Variants of a minibinder against a bacterial MoaD/ThiS family protein

The target is a bacterial MoaD/ThiS family protein.

Target sequence: MSRDHPRARRTGMPRIELRLFGHLRDYLPEPGGPGVPMQVSEGTTIGDLIKNLGIPPVDPKIVLVNGLHAHQEQVLGEGDRVSIFPPIAGG

Starting binder sequence: PLSVEERFRLVDAFDENYDKLKRAYELLVSGREPGPEERAAVLRARRILRELARRVYPQLSPEQRRVYRALIYEVDQLARALGLLPPQ

Computed backbone of the complex, before any changes:
Amino acid sequence: MSRDHPRARRTGMPRIELRLFGHLRDYLPEPGGPGVPMQVSEGTTIGDLIKNLGIPPVDPKIVLVNGLHAHQEQVLGEGDRVSIFPPIAGG
Amino acid sequence: PLSVEERFRLVDAFDENYDKLKRAYELLVSGREPGPEERAAVLRARRILRELARRVYPQLSPEQRRVYRALIYEVDQLARALGLLPPQ
Repeated sequence: MSRDHPRARRTGMPRIELRLFGHLRDYLPEPGGPGVPMQVSEGTTIGDLIKNLGIPPVDPKIVLVNGLHAHQEQVLGEGDRVSIFPPIAGG
Repeated sequence: PLSVEERFRLVDAFDENYDKLKRAYELLVSGREPGPEERAAVLRARRILRELARRVYPQLSPEQRRVYRALIYEVDQLARALGLLPPQ
């Protein structure tokens, strides 16, 4: 009888706060500021975000989500605080 | 215990020092001496990072622990190279 997909009905665009450091700040849509609020499509991973910002995949970087190291496969969720910075000795 | 709010505050404090920390490294490798502001930022960043890592460490996976240790190592080496810590 019923055959709907509540999952598809409940799509929101998660809101995250993005912080980029060092030379990575050049990839922010706006210069300056502590964190940039943005919305991402549901199911967006950290790797997808990095690609969409234009950050080269070969650039060494460290990613923290909510203060914990995270891998590029981790899916972004509502309220996530994402910090991405280069290693100090590299670029 | 480290609340989520306190963790965010520590991350924010680290962020406030990162640009000067990076500048201190860049000055060092170019053969120039960082100024007082950069040196202070290296010490503050070191303290903040060590506190953050120590307080979250029991809850970290082995891979996450390696990431924190590598980052602490980099900051420690920078601080030592600048003469801010006792030599090894």

All structures and effects on binding described here are computed predictions, and none has been measured.

(1) The first variant carries F8E, which exchanges an aromatic ring in binder helix 1 for an acid. The starting design has no reliable placement on the target, so F8 has no assignable contacts. The variant comes out behind in the prediction. It is also unplaced, leaving no contacts to explain the result.

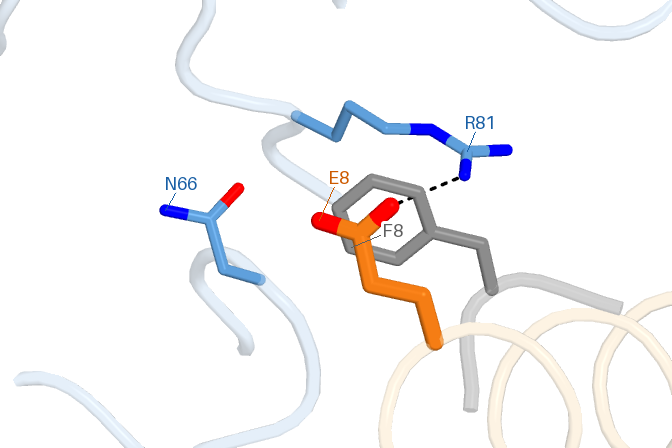
F8E near target N66 and R81, with the old side chain in gray, the new one in orange and target residues in blue. The close-ups each come from a single predicted structure, whose polar contacts are dashed; a bond that most other predictions lack is treated as absent in the text.

(2) Y18T/L60K shrinks an aromatic residue in binder helix 1 and puts a charge on a loop leucine, both without known partners. The prediction puts this variant behind the starting design. Its placement stays uncertain, and the two losses of hydrophobic surface cannot be judged separately.

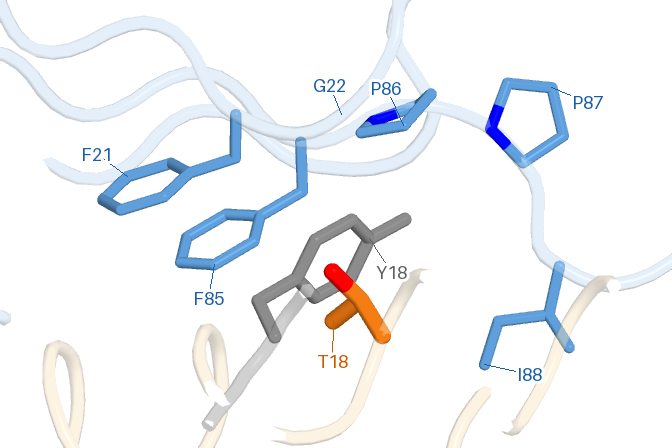
Y18T with target F21, G22 and F85 to I88.

(3) Y25R replaces another helix 1 tyrosine, whose contacts are likewise undefined, with a flexible cation. The variant comes out about level in the prediction. It still has no dependable binding mode, and the starting design remains the running best.

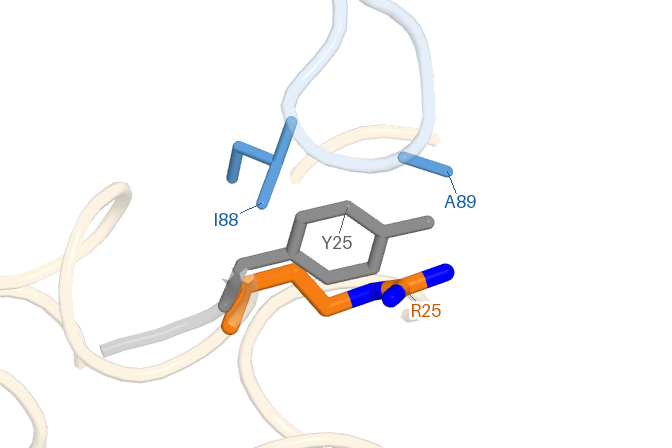
Y25R beside target I88 and A89.

(4) K20R/E74L keeps a positive charge in binder helix 1 and removes a negative one from helix 3. Neither original residue has an assignable partner. The pair falls behind in the prediction, and without a settled complex no structural reason can be given.

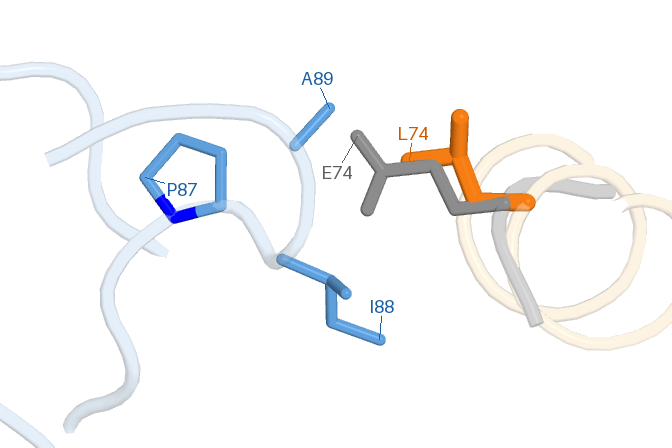
E74L near target P87, I88 and A89.

(5) R7H/E63K shortens a basic side chain in binder helix 1 and reverses a charge in helix 3, again at positions with undefined contacts. In the prediction, the variant trails the starting design. It too lacks a reliable placement, so neither mutation can be singled out.

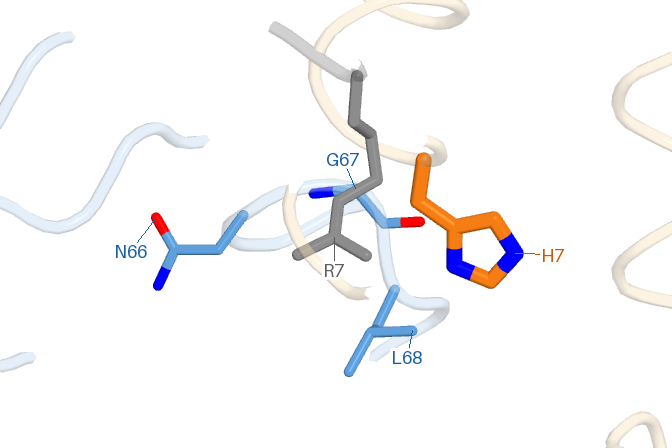
R7H with target N66, G67 and L68.

(6) L52Y puts a phenol ring in place of a leucine in binder helix 2 that has no assignable contacts. This variant comes out ahead in the prediction and becomes the running best. The binder now takes a defined position, with Y52 hydrogen bonding to the backbone of target G67. The tyrosine probably helps locate the binder on this target loop, offering reach and a hydroxyl that leucine lacks.

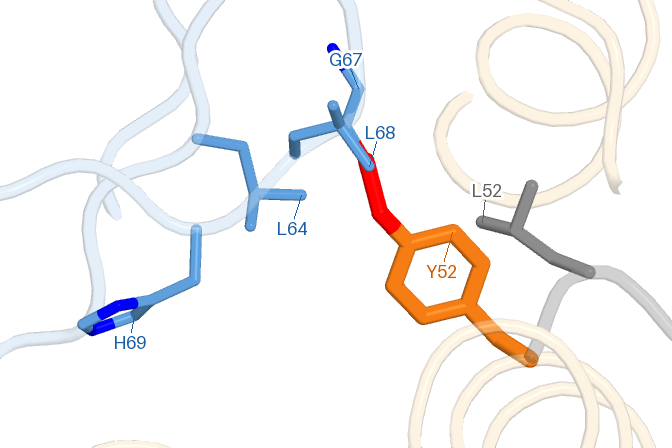
L52Y among target L64, G67, L68 and H69.

(7) V4R/F8E alters the beginning of binder helix 1, where V4 has no persistent partner and F8 rests against target N66 and R81. The pair moves ahead in the prediction, and both mutations are kept. R4 hydrogen bonds to target N66 and the backbone of target G79. E8 retains the packing of F8 and adds a salt bridge to target R81, while binder L71 loses target I88. Polar side chains appear to suit this polar patch. F8E alone was unfavorable in the starting design, so its value may depend on R4 or Y52, or R4 may supply the gain.

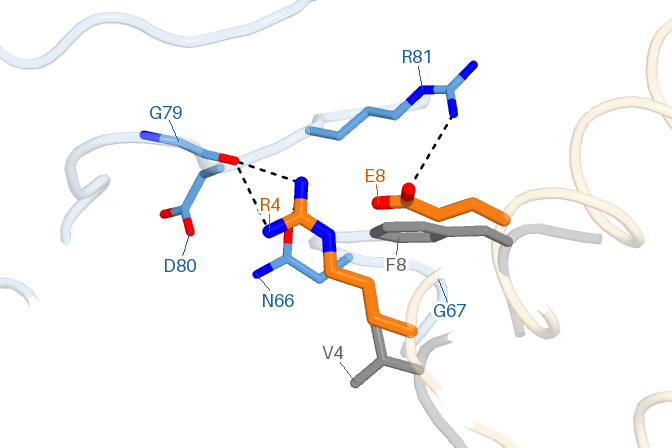
V4R/F8E with target N66, G67, G79, D80 and R81.

(8) D19Y/E74I replaces two binder acids. D19, in helix 1, forms a salt bridge with target R25, and E74, in helix 3, lies against target I88 and hydrogen bonds to its backbone. The variant lands far behind the running best in the prediction. The binder can no longer be placed reliably, which suggests that at least one of these polar contacts helps hold it in position.

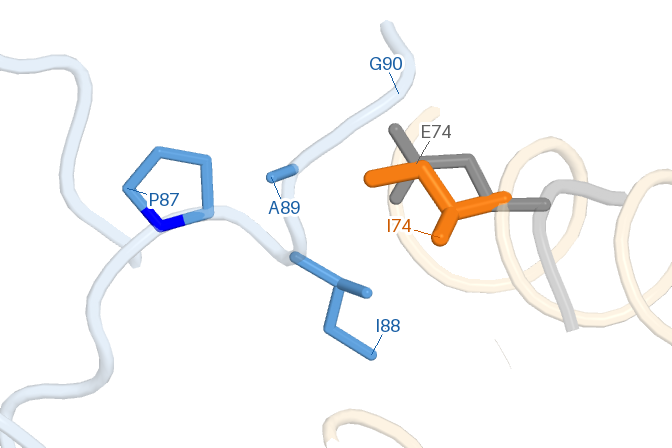
E74I beside target P87 to G90.

(9) In R7N/L60W, the binder's helix 1 arginine is shortened and its loop leucine enlarged. R7 hydrogen bonds to the backbone of target N66 and lies along target G67 and L68, while L60 only grazes that same L68. The prediction places the variant far behind, and the defined binding mode disappears. Asparagine may be too short to reach the target loop, or tryptophan too bulky to fit beside it.

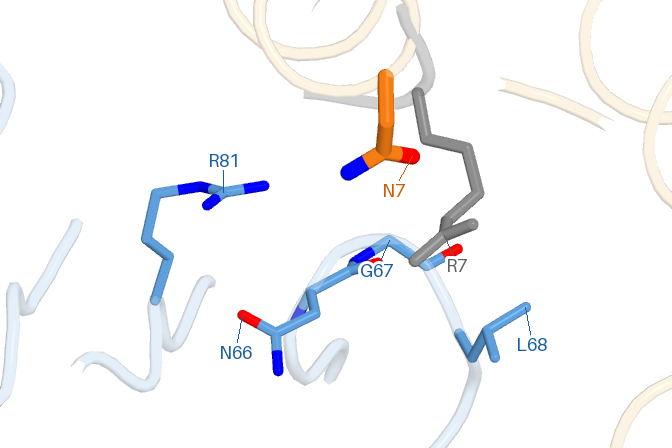
R7N with target N66, G67, L68 and R81.

(10) Y68N substitutes a small amide for a tyrosine in binder helix 3 that makes no lasting target contact. It comes out far ahead in the prediction and joins the running best. N68 sits against target H69 and hydrogen bonds to it, probably because the shorter side chain presents its polar group at a suitable distance. Elsewhere, binder K22 gains a hydrogen bond to the backbone of target G90, and binder Y52 reaches target L64. Binder V11 shifts from target L64 to G67, and binder F14 leaves target F21.

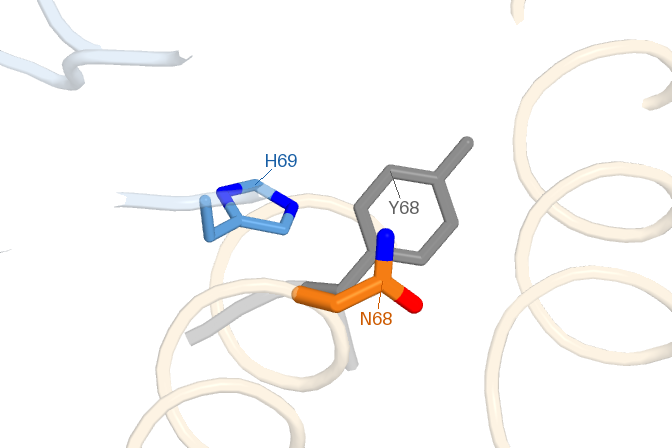
Y68N next to target H69.

(11) Y25F/E74W changes two binder residues facing the target's C-terminal tail. Y25 lies against target I88 and A89, and E74 hydrogen bonds to the backbone of both. This variant drops far behind in the prediction. F25 and W74 each touch only target A89, and binder N68 loses its hydrogen bond to target H69. The exposed backbone of the tail seems to favor polar partners, although the two mutations are not separated.

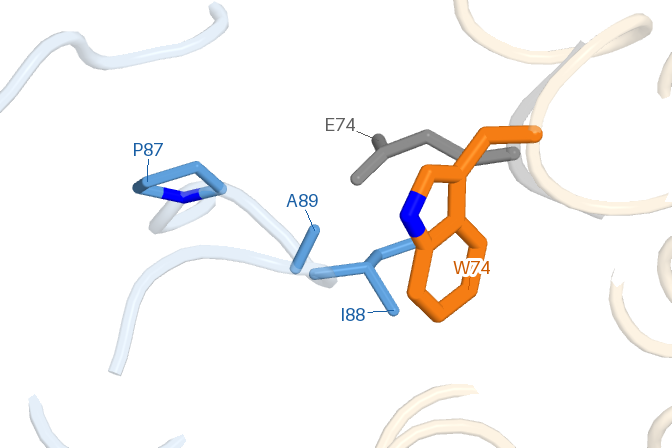
E74W with target P87, I88 and A89.

(12) L21V trims a residue in binder helix 1 that contacts target I88. The prediction is essentially unchanged, and the running best keeps leucine. Valine still reaches target I88, suggesting that either aliphatic side chain can serve this hydrophobic contact.

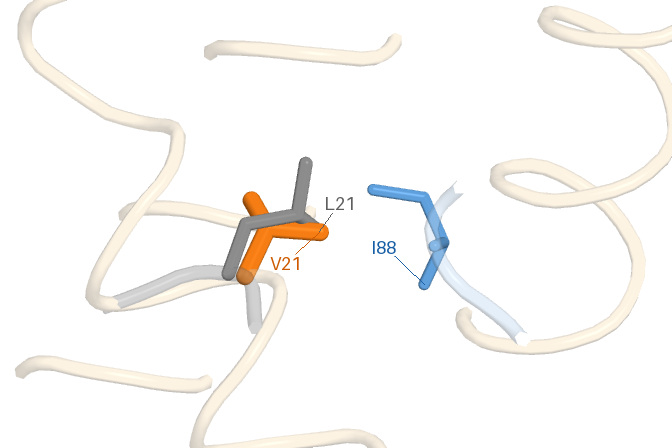
L21V beside target I88.

(13) V11L enlarges a residue in binder helix 1 that sits against target G67. The variant comes out behind in the prediction. L11 touches target L64 as well as G67, but binder L60 loses target L68. The larger side chain may nudge the binder away from this loop, so that a contact gained locally costs one nearby.

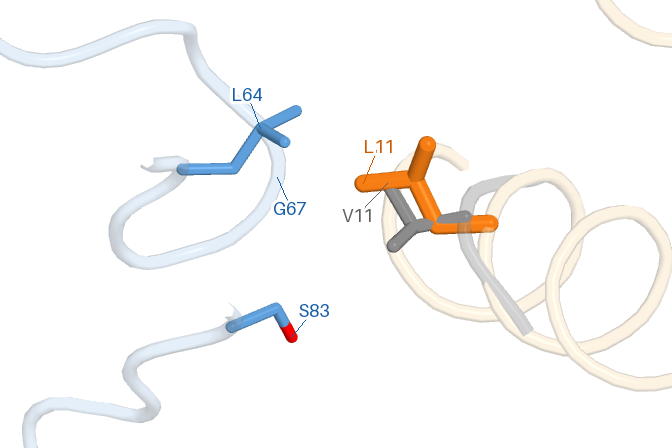
V11L with target L64, G67 and S83.

(14) Q64R lengthens and charges a residue in binder helix 3 that lies against target H69 and hydrogen bonds to its backbone. The variant finishes about even in the prediction and is not carried forward. R64 contacts target H69 and H71 without the hydrogen bond, and binder L60 also reaches target H69. The added packing may roughly offset the lost bond.

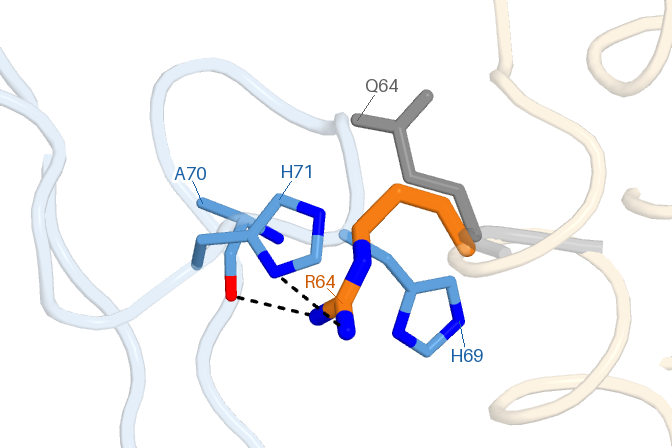
Q64R near target H69, A70 and H71.

(15) V56G removes a side chain in binder helix 2 that just brushes target G67 and L68. The prediction leaves it behind the running best. G56 makes no stable contact, and nearby binder Y52 loses its packing against target L64 and H69. Valine may therefore support the tyrosine, and glycine may also loosen the helix that carries it.

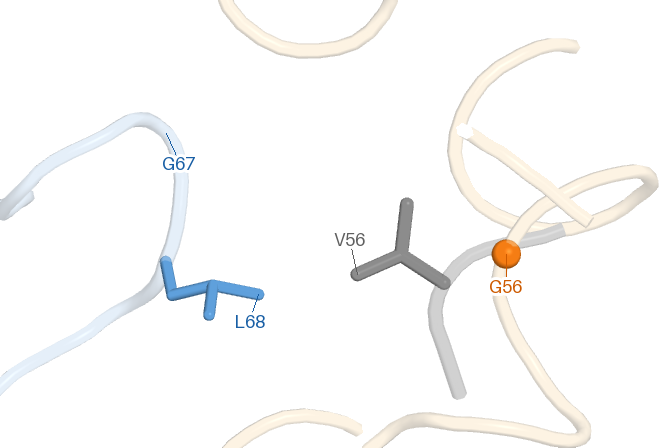
V56G with target G67 and L68.

(16) D19R/Y52F reverses one binder charge and removes one hydroxyl. D19 pairs with target R25, while Y52 contacts target L64 and H69 and hydrogen bonds to the backbone of target G67. The variant comes out far behind in the prediction. R19 finds no steady partner, and F52 only skims the residues that tyrosine engaged. Repulsion from target R25 and loss of the anchoring hydroxyl are both plausible causes, in unknown proportion.

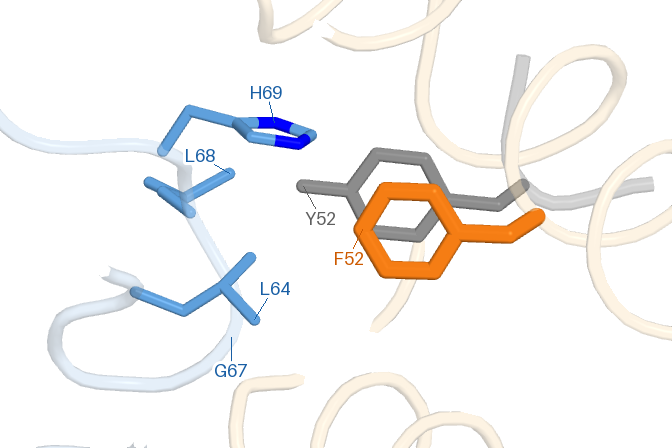
Y52F among target L64, G67, L68 and H69.

(17) E8Y/K22E alters two charged residues in binder helix 1. E8 touches target N66 and forms a salt bridge with target R81, and K22 hydrogen bonds to the backbone of target P87, I88 and G90. In the prediction, the pair falls behind. Y8 hydrogen bonds to target N66, but the salt bridge goes and binder R4 loses its hydrogen bonds to target N66 and G79. E22 leaves the tail for a hydrogen bond to target H23, probably because a carboxylate cannot donate to backbone carbonyls as lysine does. Either set of losses could explain the outcome.

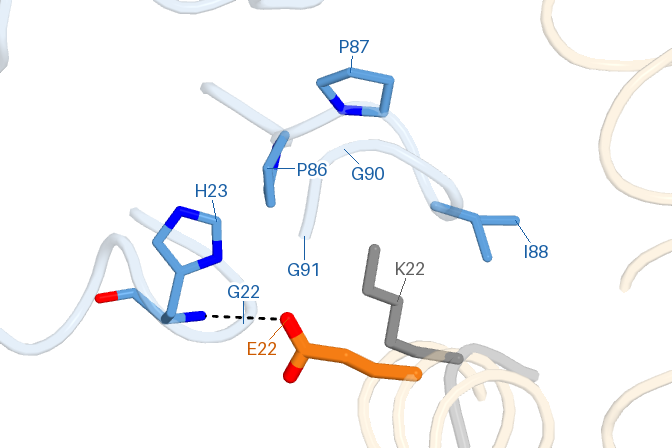
K22E with target G22, H23 and tail residues including P87, I88 and G90.

(18) D12L/D15G removes two acids from binder helix 1. D12 forms salt bridges with target R19 and R81, and D15 rests against target F21. The variant comes out ahead in the prediction and becomes the running best. L12 lightly touches target R19, F21 and P34, and G15 grazes target F21 and F85. The charge pairs rearrange: binder E8 switches from target R81 to R19, and binder E5 takes up target R81, which also lies near the like charge of binder R4. Binder Y18 and K22 lose packing against target F21 and I88, respectively. Clearing charge from beside the target's aromatic rings may help while other acids satisfy its arginines, but neither mutation is tested alone.

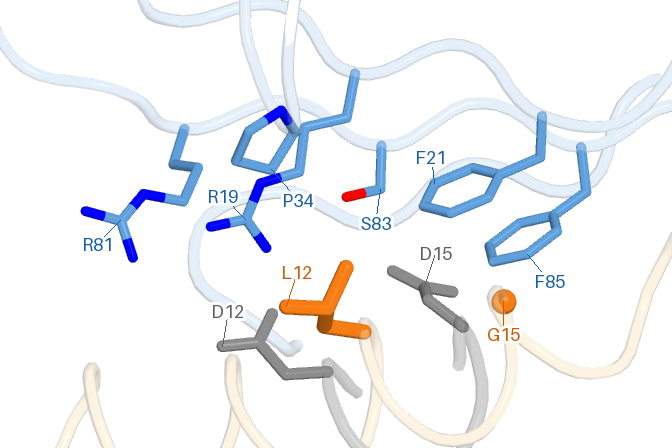
D12L/D15G with target R19, F21, P34, R81, S83 and F85.

(19) R4F/L71M changes binder helices 1 and 3. R4 hydrogen bonds to target N66 and the backbone of target G79, close to target R81, and L71 contacts target I62. The prediction puts the variant behind the running best. F4 lies against target N66 and R81 without hydrogen bonds, M71 keeps target I62, and binder E8 loses its bond to the backbone of target N66. The lost hydrogen bonds may outweigh any relief of charge repulsion, though a cost from methionine is not excluded.

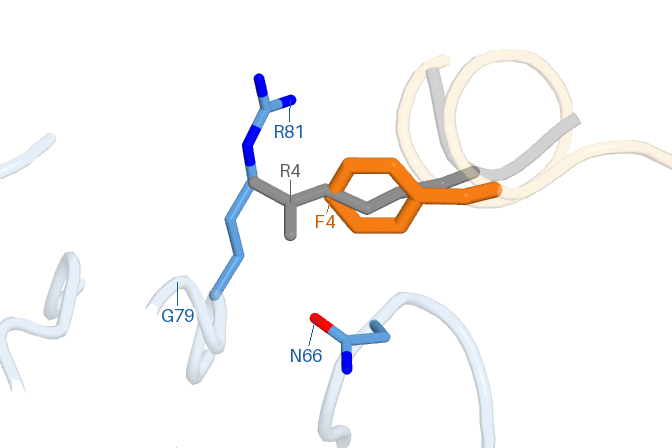
R4F beside target N66, G79 and R81.

The best design overall is variant 18, which carries V4R/F8E/D12L/D15G/L52Y/Y68N. It comes out far ahead of the starting design in the prediction, and its interface is modelled with confidence.

Final binder sequence: PLSREERERLVLAFGENYDKLKRAYELLVSGREPGPEERAAVLRARRILREYARRVYPQLSPEQRRVNRALIYEVDQLARALGLLPPQ

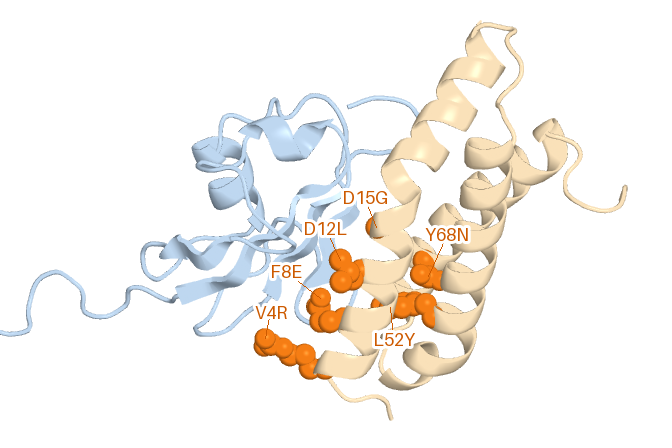
The final complex, with the target in pale blue, the binder in pale orange and side chains that differ from the start as orange spheres.

The predictions favor a binder that surrounds the target loop from N66 to H69 with hydrogen bonding side chains. The clearest evidence, from single mutations, is for tyrosine at binder position 52, reaching the backbone of target G67, and asparagine at 68, meeting target H69. Binder R4 and R7 engage the same loop at target N66, although their support comes only from paired mutations. Packing nearby appears sensitive to size, since valine is preferred to leucine at binder position 11 and to glycine at 56. Position 64 accepts glutamine or arginine.

Along the target's last strand and tail, the favored design sets binder F14, Y18, L21 and Y25 against the hydrophobic stretch from target F85 to A89, with binder K22 donating hydrogen bonds to the tail's backbone. Valine also serves at position 21, and binder L71 covers target I62. Acids at binder positions 5, 8 and 19 meet target R81, R19 and R25, respectively, whereas positions 12 and 15 fare better as leucine and glycine than as two aspartates. With the caution that each was tried alongside a second mutation, the predictions argue against removing the acid at binder position 19, reversing the charge at 22, dropping the hydroxyl at 52, or placing a hydrophobic residue at 74, even though E74 has no steady target contact in the final complex.